Swapping residues in a minibinder against Vairimorpha D-aminoacyl-tRNA deacylase

The target is D-aminoacyl-tRNA deacylase from Vairimorpha.

Target sequence: MKIIFQKVKYAICKNEQKIYSVIGCGIVIYLGISKHDTEETVDNLVNKLLKIKINDRWTKTISEANGDILLIFQETLSDTSLTAFYEKNNFLEISRLNEIFDLFFTKLKNNYKLGIIKKLPINGKYNINVCNQGPFTIIFEK

Starting binder: SRLSAEELMKVLKEFLKEMLEVRRKRFKDEKSKKEYEAYIKDLLKDLLEELKLDFDADKVFAEIIEEVEKEQ

In silico complex, binder last:
């Protein structure tokens, strides 16, 4: 599982027909999912990302700063075989992709209740307007 | 196929109201409340600019605050 953790002043996800989500100050999480990811993988990375210090003095987590979270599935960070499988309509691998993504979102919501937590549709096509803050970017891989 | 400026503004107001409502119960005093409201007003200005929406930020912000207080 791969995560790009991006500190933002705000993020807007939209297309020509709809605004999908808006968050204020907080983080955008770009999530890549592999075939071997498990509930333990999700727990480990959710716990790790919620402990990152994100303010200028490195003293506050996202929770302590009352930040928002936007969770985005990122196909190009994911296992290439999942992408090819998805195009070939293998329901078991597609269902597992959705299951792991929804599990990650649920674990975030269960462990962080102080700000807005949003997710985007896995299959959506949209533009994301972000104001990167810092900049501050971390990559996690498990 | 295309969102109007009024539709964008309506949706934007709902997101900002949600941000206020989630945090409202945690304000320790009037100073903390006013600081967060000032932050939301500044965020509104940034979002109006980003979305190229020609609305009066002060008027829209006042509407947001009134609607949040009314829904208690």
């Amino acid at each position: 599982m791969k995560i790009i953790f991006q500190k933002v002043k705000y993020a807007i996800c939209k297309n020509e027909q709809k605004i999908y989500s808006v968050i204020g100050c907080g983080i955008v999480i770009y999530l890549g999912i592999s075939k071997h990811d498990t509930e333990e993988t999700v727990d480990n990375l959710v716990n790790k990302l919620l402990k990152i210090k994100i303010n200028d003095r490195w003293t506050k987590t996202i929770s302590e700063a009352n930040g928002d979270i936007l969770l985005i599935f990122q196909e190009t960070l994911s296992d290439t075989s999942l992408t090819a499988f998805y195009e070939k309509n293998n329901f078991l691998e597609i269902s597992r992709l959705n299951e792991i993504f929804d599990l990650f979102f649920t674990k975030l919501k269960n462990n962080y209740k102080l700000g807005i937590i949003k997710k985007l549709p896995i299959n959506g096509k949209y533009n994301i307007n972000v104001c990167n803050q810092g900049p501050f970017t971390i990559i996690f891989e498990k | 196929s295309r969102l109007s400026a009024e539709e964008l503004m309506k949706v934007l107001k709902e997101f900002l109201k949600e941000m206020l409502e989630v945090r409202r119960k945690r304000f320790k005093d009037e100073k903390s409340k006013k600081e967060y409201e000032a932050y939301i007003k500044d965020l509104l200005k940034d979002l109006l600019e980003e979305l190229k929406l020609d609305f009066d930020a002060d008027k829209v912000f006042a509407e947001i605050i009134e609607e949040v207080e009314k829904e208690q």

All structures and binding effects described here are computed, and none has been measured.

Following p.Tyr39Thr + p.Leu43Phe, the target is predicted to be bound far worse than by the parent, here the starting design. In the binder's second helix, Tyr39 rests on target Cys25 and hydrogen-bonds to its backbone, while Leu43 lies against target Tyr10. The candidate cannot be placed reliably, so there are no new contacts to read. Threonine may be too short, or phenylalanine too bulky.

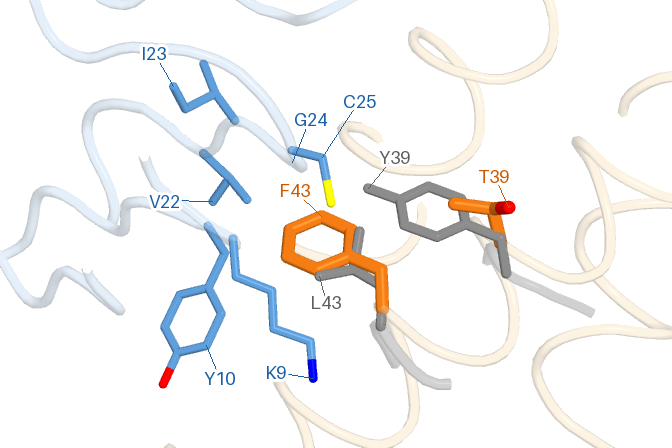
The swaps p.Tyr39Thr + p.Leu43Phe near target Tyr10 and Cys25, with old side chains gray, new ones orange and target residues blue. Dashes in these pictures mark polar contacts in a single prediction; the discussion ignores those that don't recur across predictions.

Per the model, binding after p.Val22Ser + p.Arg23Thr moves downward relative to the parent. In the binder's first helix, Val22 covers target Gly115 and Ile116, and Arg23 reaches the backbone of target Asn66 and forms a salt bridge with Asp68. Neither small polar replacement keeps a stable contact. Binder Arg26 takes over Arg23's partners, apparently without making up for the lost packing.

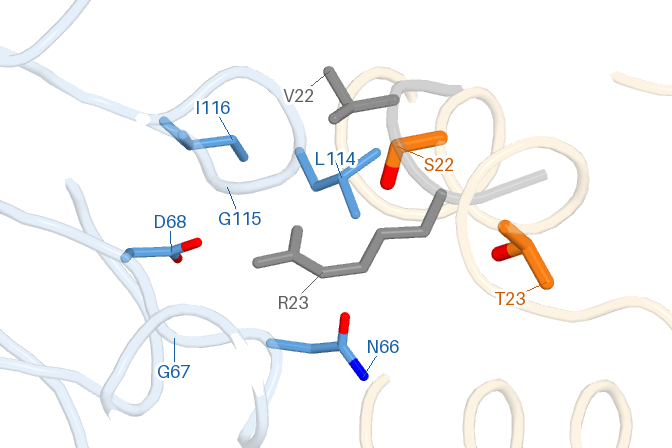
The swaps p.Val22Ser + p.Arg23Thr near target Asn66, Asp68, Gly115 and Ile116.

The p.Arg23Tyr + p.Arg26Lys candidate's predicted affinity sinks far below the parent's. Tyrosine cannot supply the charge that binder Arg23 offers target Asp68, and lysine alters the side chain resting on target Leu114. Removing both arginines could leave no good stand-in for Arg23, but with no trustworthy model of the complex, that is a guess.

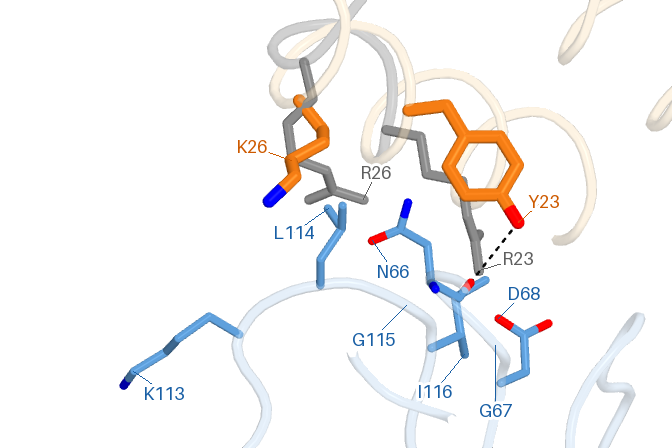
The swaps p.Arg23Tyr + p.Arg26Lys near target Asn66, Asp68 and Leu114.

Following p.Leu3Met + p.Lys59Glu, the target is expected to be bound better than by the parent. In the binder's opening loop, Met3 does what leucine did, making a backbone-to-backbone hydrogen bond with target Glu16 and lying along Gln17 and Lys18. Position 59, in the third helix, has no lasting target contact with either charge. The contacts don't explain the gain. This becomes the parent, and in its model binder Arg26 also hydrogen-bonds to the backbone of target Lys113.

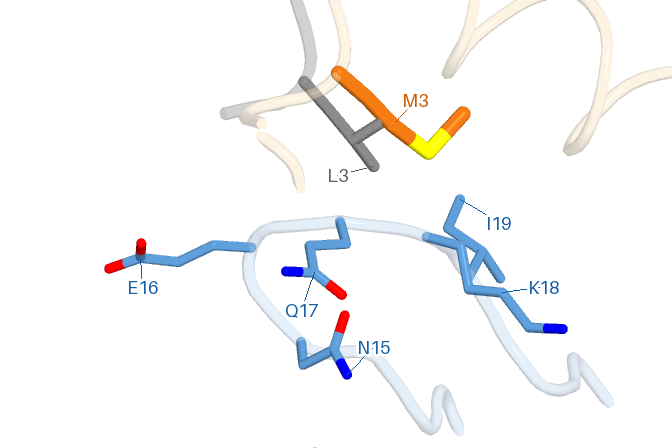
The swap p.Leu3Met beside target Glu16, Gln17 and Lys18.

Modelled binding after p.Arg26Lys + p.Asp46His moves downward from the parent. Binder Lys26 still touches target Leu114 but misses the Lys113 backbone. In the second helix, His46 gives up aspartate's salt bridge with target Lys9 and its contact with Tyr10, and binder Glu50 loses hold of Tyr10 too. A mostly neutral histidine is a poor partner for lysine, which plausibly contributes, though both swaps cost something.

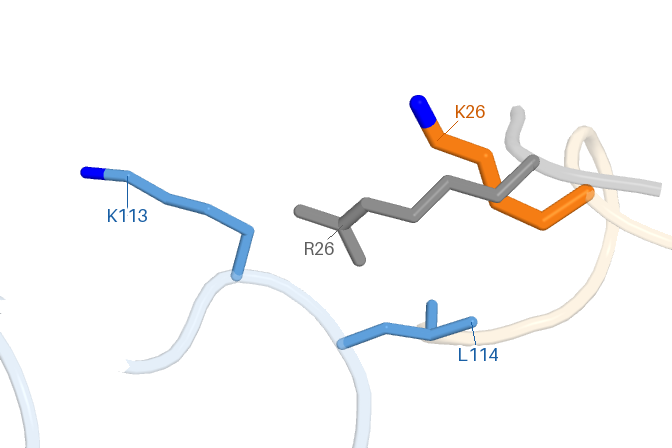
The swap p.Arg26Lys beside target Lys113 and Leu114.

The p.Arg2Pro + p.Val22His candidate's computed affinity rises above the parent's. Binder position 2 only grazes target Glu16, before and after. His22 keeps valine's packing on target Gly115 and Ile116 and adds hydrogen bonds to the backbone of Lys113, Leu114 and Gly115. A polar ring can both cover this loop and bond with it, whereas serine lost contact. That is a likely explanation, although the proline may contribute. Both swaps are carried forward.

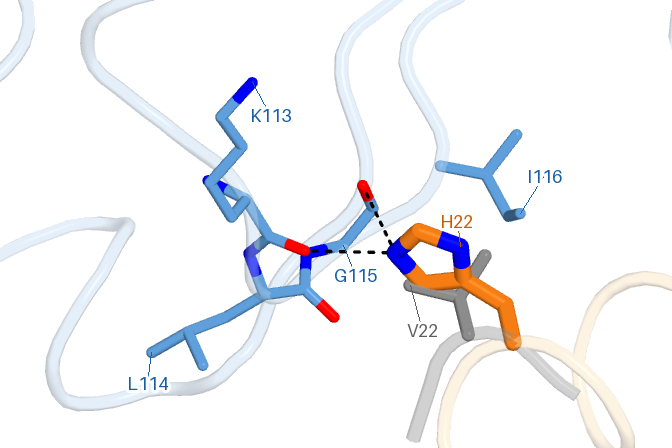
The swap p.Val22His against the target loop from Lys113 to Ile116.

Following p.Arg26His + p.Leu51Phe, the target is predicted to be bound much worse than by the parent. Binder His26 stays on target Leu114 without the bond to Lys113. Phe51, in the second helix, keeps leucine's contacts with target Ile12 and Lys14 and also reaches Ile19. Meanwhile binder Met3 loses its backbone bond to target Glu16, so the larger ring may be nudging the neighboring loop out of position.

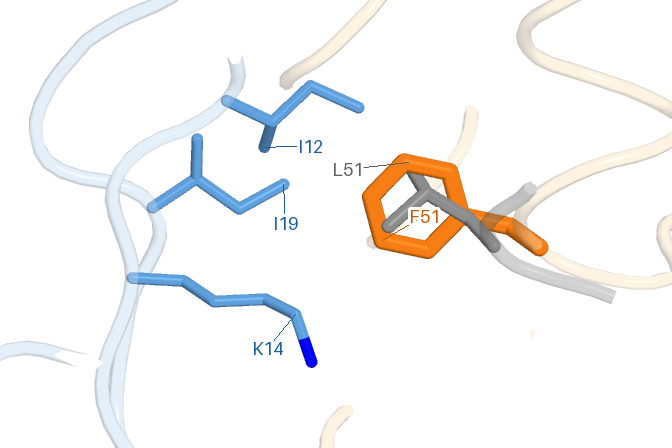
The swap p.Leu51Phe among target Ile12, Lys14 and Ile19.

Per the model, binding after p.Leu47Met + p.Leu51Phe drops far below the parent's. Binder Met47 keeps target Ile12 but lets go of Tyr10, as does binder Asp46. Phe51 touches the same target Ile12 and Lys14 that leucine did, and binder Arg26 loses its bond to target Lys113. Two large losses now share Phe51, which suggests that the ring fits badly on these strands, though it is never tested alone.

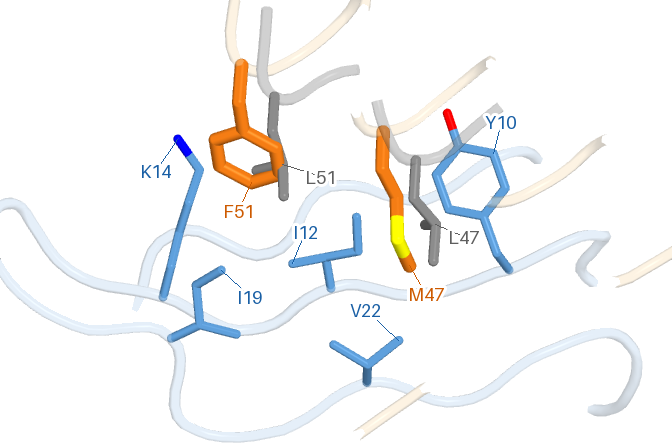
The swaps p.Leu47Met + p.Leu51Phe near target Tyr10, Ile12 and Lys14.

The p.Leu8Trp + p.Leu51Glu candidate's predicted affinity falls below the parent's. In the first helix, Trp8 extends leucine's contact with target Ile19 to Ile12 and Lys14. Binder Glu51 gains a salt bridge with target Lys14 and a hydrogen bond to Asn129, but leaves Ile12, while binder Glu50 comes away from target Tyr10. The new polar contacts may not repay the loss of a well-fitted leucine, or tryptophan may crowd the patch.

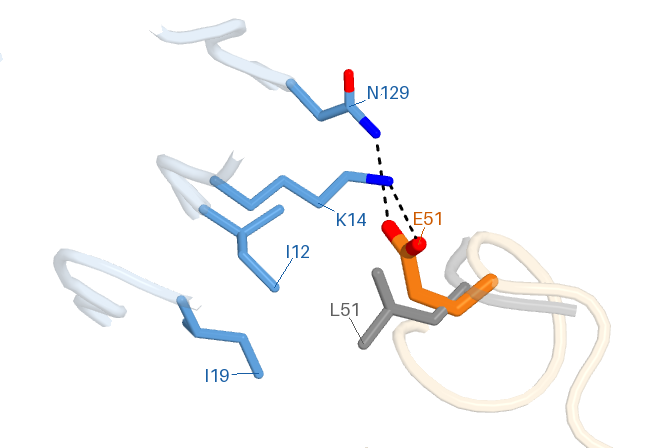
The swap p.Leu51Glu near target Ile12, Lys14 and Asn129.

Following p.Ser1Leu + p.Met19Phe, the target is expected to be bound far worse than by the parent. The binder's first residue just brushes target Glu16 and Gln17 either way. Phe19, in the first helix, keeps methionine's contacts with target Val22 and Ile23 and adds Ile116. Nothing in those contacts accounts for the drop, although a rigid ring may fit poorly where a flexible chain can adapt.

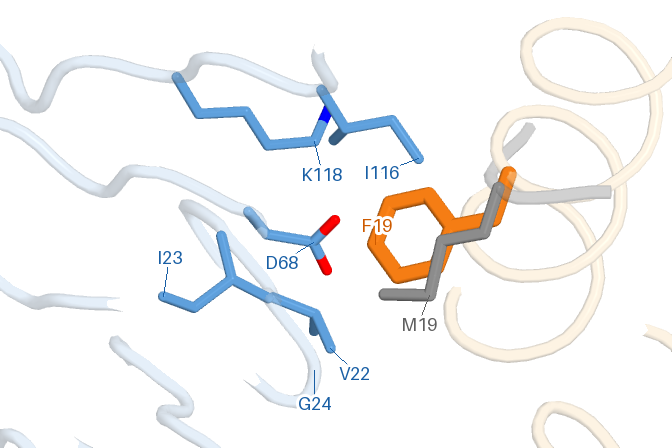
The swap p.Met19Phe among target Val22, Ile23 and Ile116.

Modelled binding after p.Glu18Lys + p.Arg26Met moves sharply downward from the parent. Glu18, in the first helix, lies on target Ile116 and pairs with Lys118. Lysine keeps neither contact, plausibly because like charges repel. Binder Met26 holds target Leu114 but cannot hydrogen-bond as arginine did, and binder His22 loses its bonds to target Lys113 and Gly115. The binder's grip on this whole loop appears to loosen.

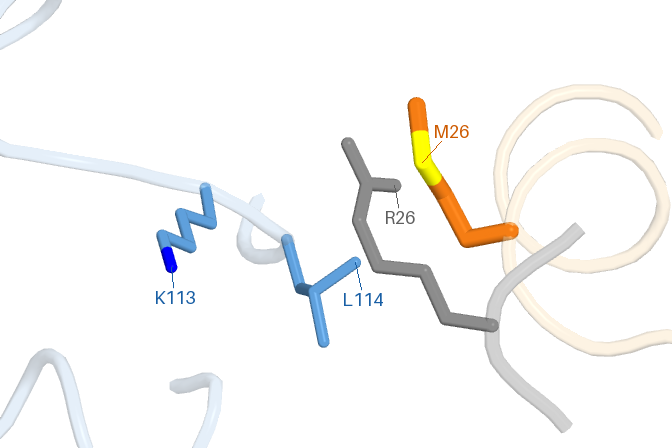
The swap p.Arg26Met beside target Lys113 and Leu114.

The p.Leu8Met + p.Arg26Tyr candidate's computed affinity rises above the parent's. Binder Met8 stays on target Ile19, and Tyr26 trades the backbone hydrogen bond for packing on both target Lys113 and Leu114. Binder Met3 now reaches target Ile19 and Met19 reaches Ile116, while Arg23 loses its salt bridge to target Asp68 and Leu43 leaves Tyr10. So neither arginine interaction looks essential. Tyrosine's broad ring may compensate by covering more of the loop than lysine, histidine or methionine did, but Met8 could share the credit. This is the new parent.

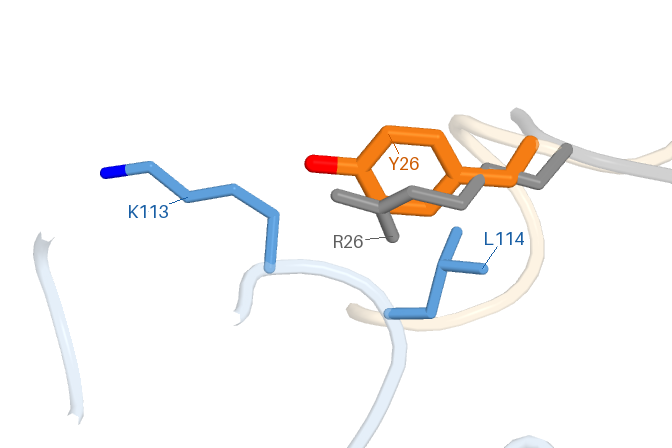
The swap p.Arg26Tyr beside target Lys113 and Leu114.

Following p.Ser1Arg + p.Leu12Ile, the target is predicted to be bound about as well as by the parent, which is retained. Binder Arg1 only skims target Glu16 and Gln17, as serine did. In the first helix, Leu12 hardly meets target Val22, whereas isoleucine settles against target Ile19. Several binder side chains already cover Ile19, so another may add little.

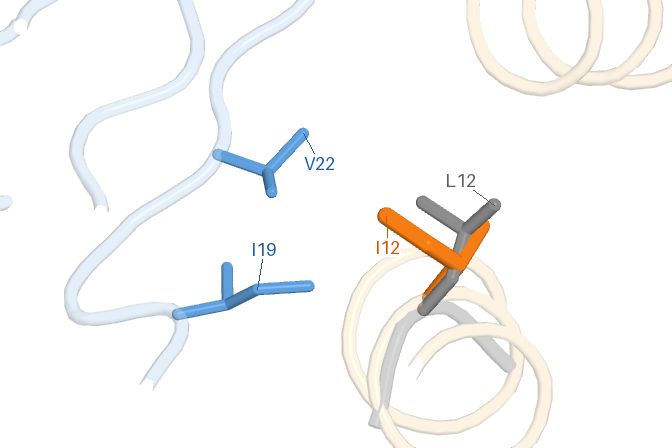
The swap p.Leu12Ile near target Ile19 and Val22.

Per the model, binding after p.Ala5Pro + p.Glu30Gly moves neither up nor down to any clear degree. These binder positions, in the first and second helices respectively, make no consistent target contact before or after. Proline and glycine can disturb helices, but both sit near a helix start, where they are often tolerated. The parent stays.

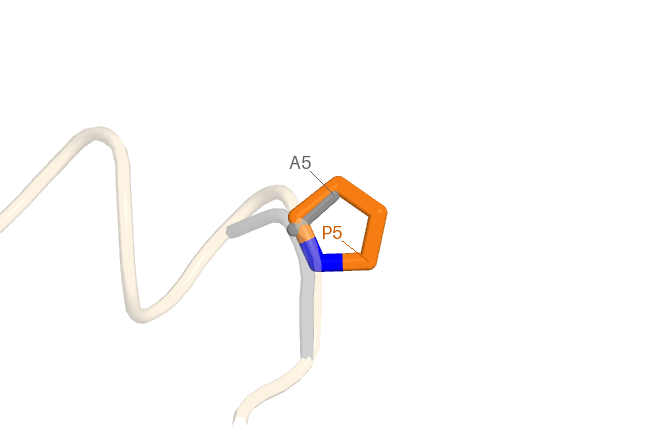
The swap p.Ala5Pro, with no target residue close enough to draw.

The p.Leu47Val + p.Glu50Ala candidate's predicted affinity sinks below the parent's. Binder Leu47 spans target Tyr10, Ile12 and Val22, but valine reaches only Ile12. Binder Glu50 hydrogen-bonds to target Tyr10 and Asn129 and also lies on Ile12, while alanine merely touches Tyr10. Binder His22 loses its bond to target Gly115 as well. Shortening both side chains probably leaves the strands underpacked and their polar groups unpartnered.

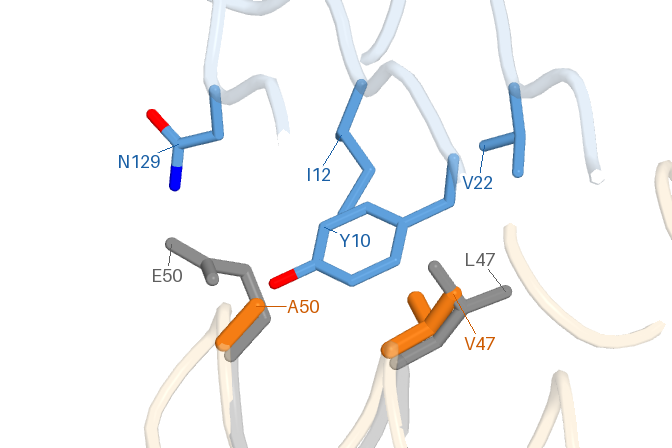
The swaps p.Leu47Val + p.Glu50Ala near target Tyr10, Ile12, Val22 and Asn129.

Following p.Ser4Thr + p.Leu12Ile, the target is expected to be bound about as well as by the parent. Position 4, in the binder's opening loop, has no persistent target contact as either residue. Binder Ile12 again moves onto target Ile19 with no evident benefit, and neither swap is kept.

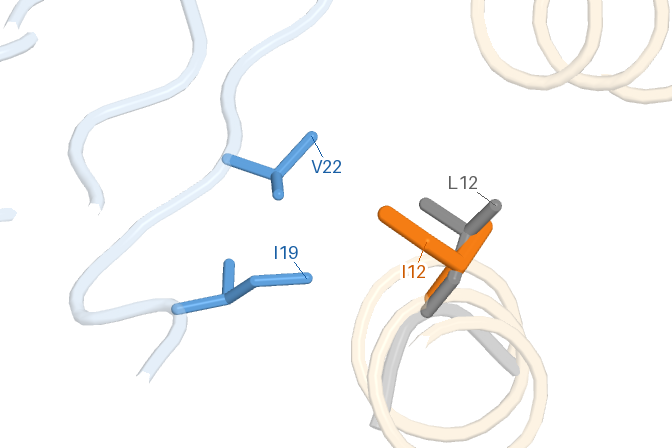
The swap p.Leu12Ile near target Ile19 and Val22.

The best design overall carries p.Arg2Pro + p.Leu3Met + p.Leu8Met + p.Val22His + p.Arg26Tyr + p.Lys59Glu. It is predicted to bind far better than the starting design, and its interface is modelled with confidence.

Final binder: SPMSAEEMMKVLKEFLKEMLEHRRKYFKDEKSKKEYEAYIKDLLKDLLEELKLDFDADEVFAEIIEEVEKEQ

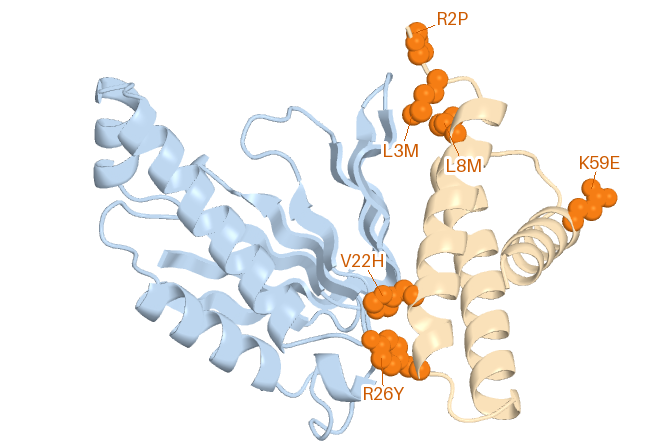
The whole final complex, with the target pale blue, the binder pale orange and side chains that differ from the start as orange spheres.

For this target, the predictions favor well-fitted hydrophobic side chains across the strands. Binder Met3, Met8, Val11 and Phe15 gather around target Ile19, and Met19 covers Val22, Ile23 and Ile116. The leucines at binder positions 47 and 51 sit on target Ile12. Along the target loop from Lys113 to Ile116, the favored residues are rings: histidine at binder position 22 to bond with the backbone, and tyrosine at 26 to lie over it.

The predictions also favor keeping the polar contacts, with binder Glu18 facing target Lys118, Asp46 facing Lys9, and Glu50 facing Tyr10 and Asn129. Binder Tyr39 bonds to the backbone of target Cys25, and the backbone of binder position 3 pairs with that of target Glu16.

They disfavor phenylalanine at binder positions 19, 43 and 51, a positive charge at 18, glutamate at 51, and small side chains at 22, 23, 39, 47 and 50. Every swap came with a partner, so these single-position preferences are inferences, and several candidates show that added contacts need not improve predicted binding.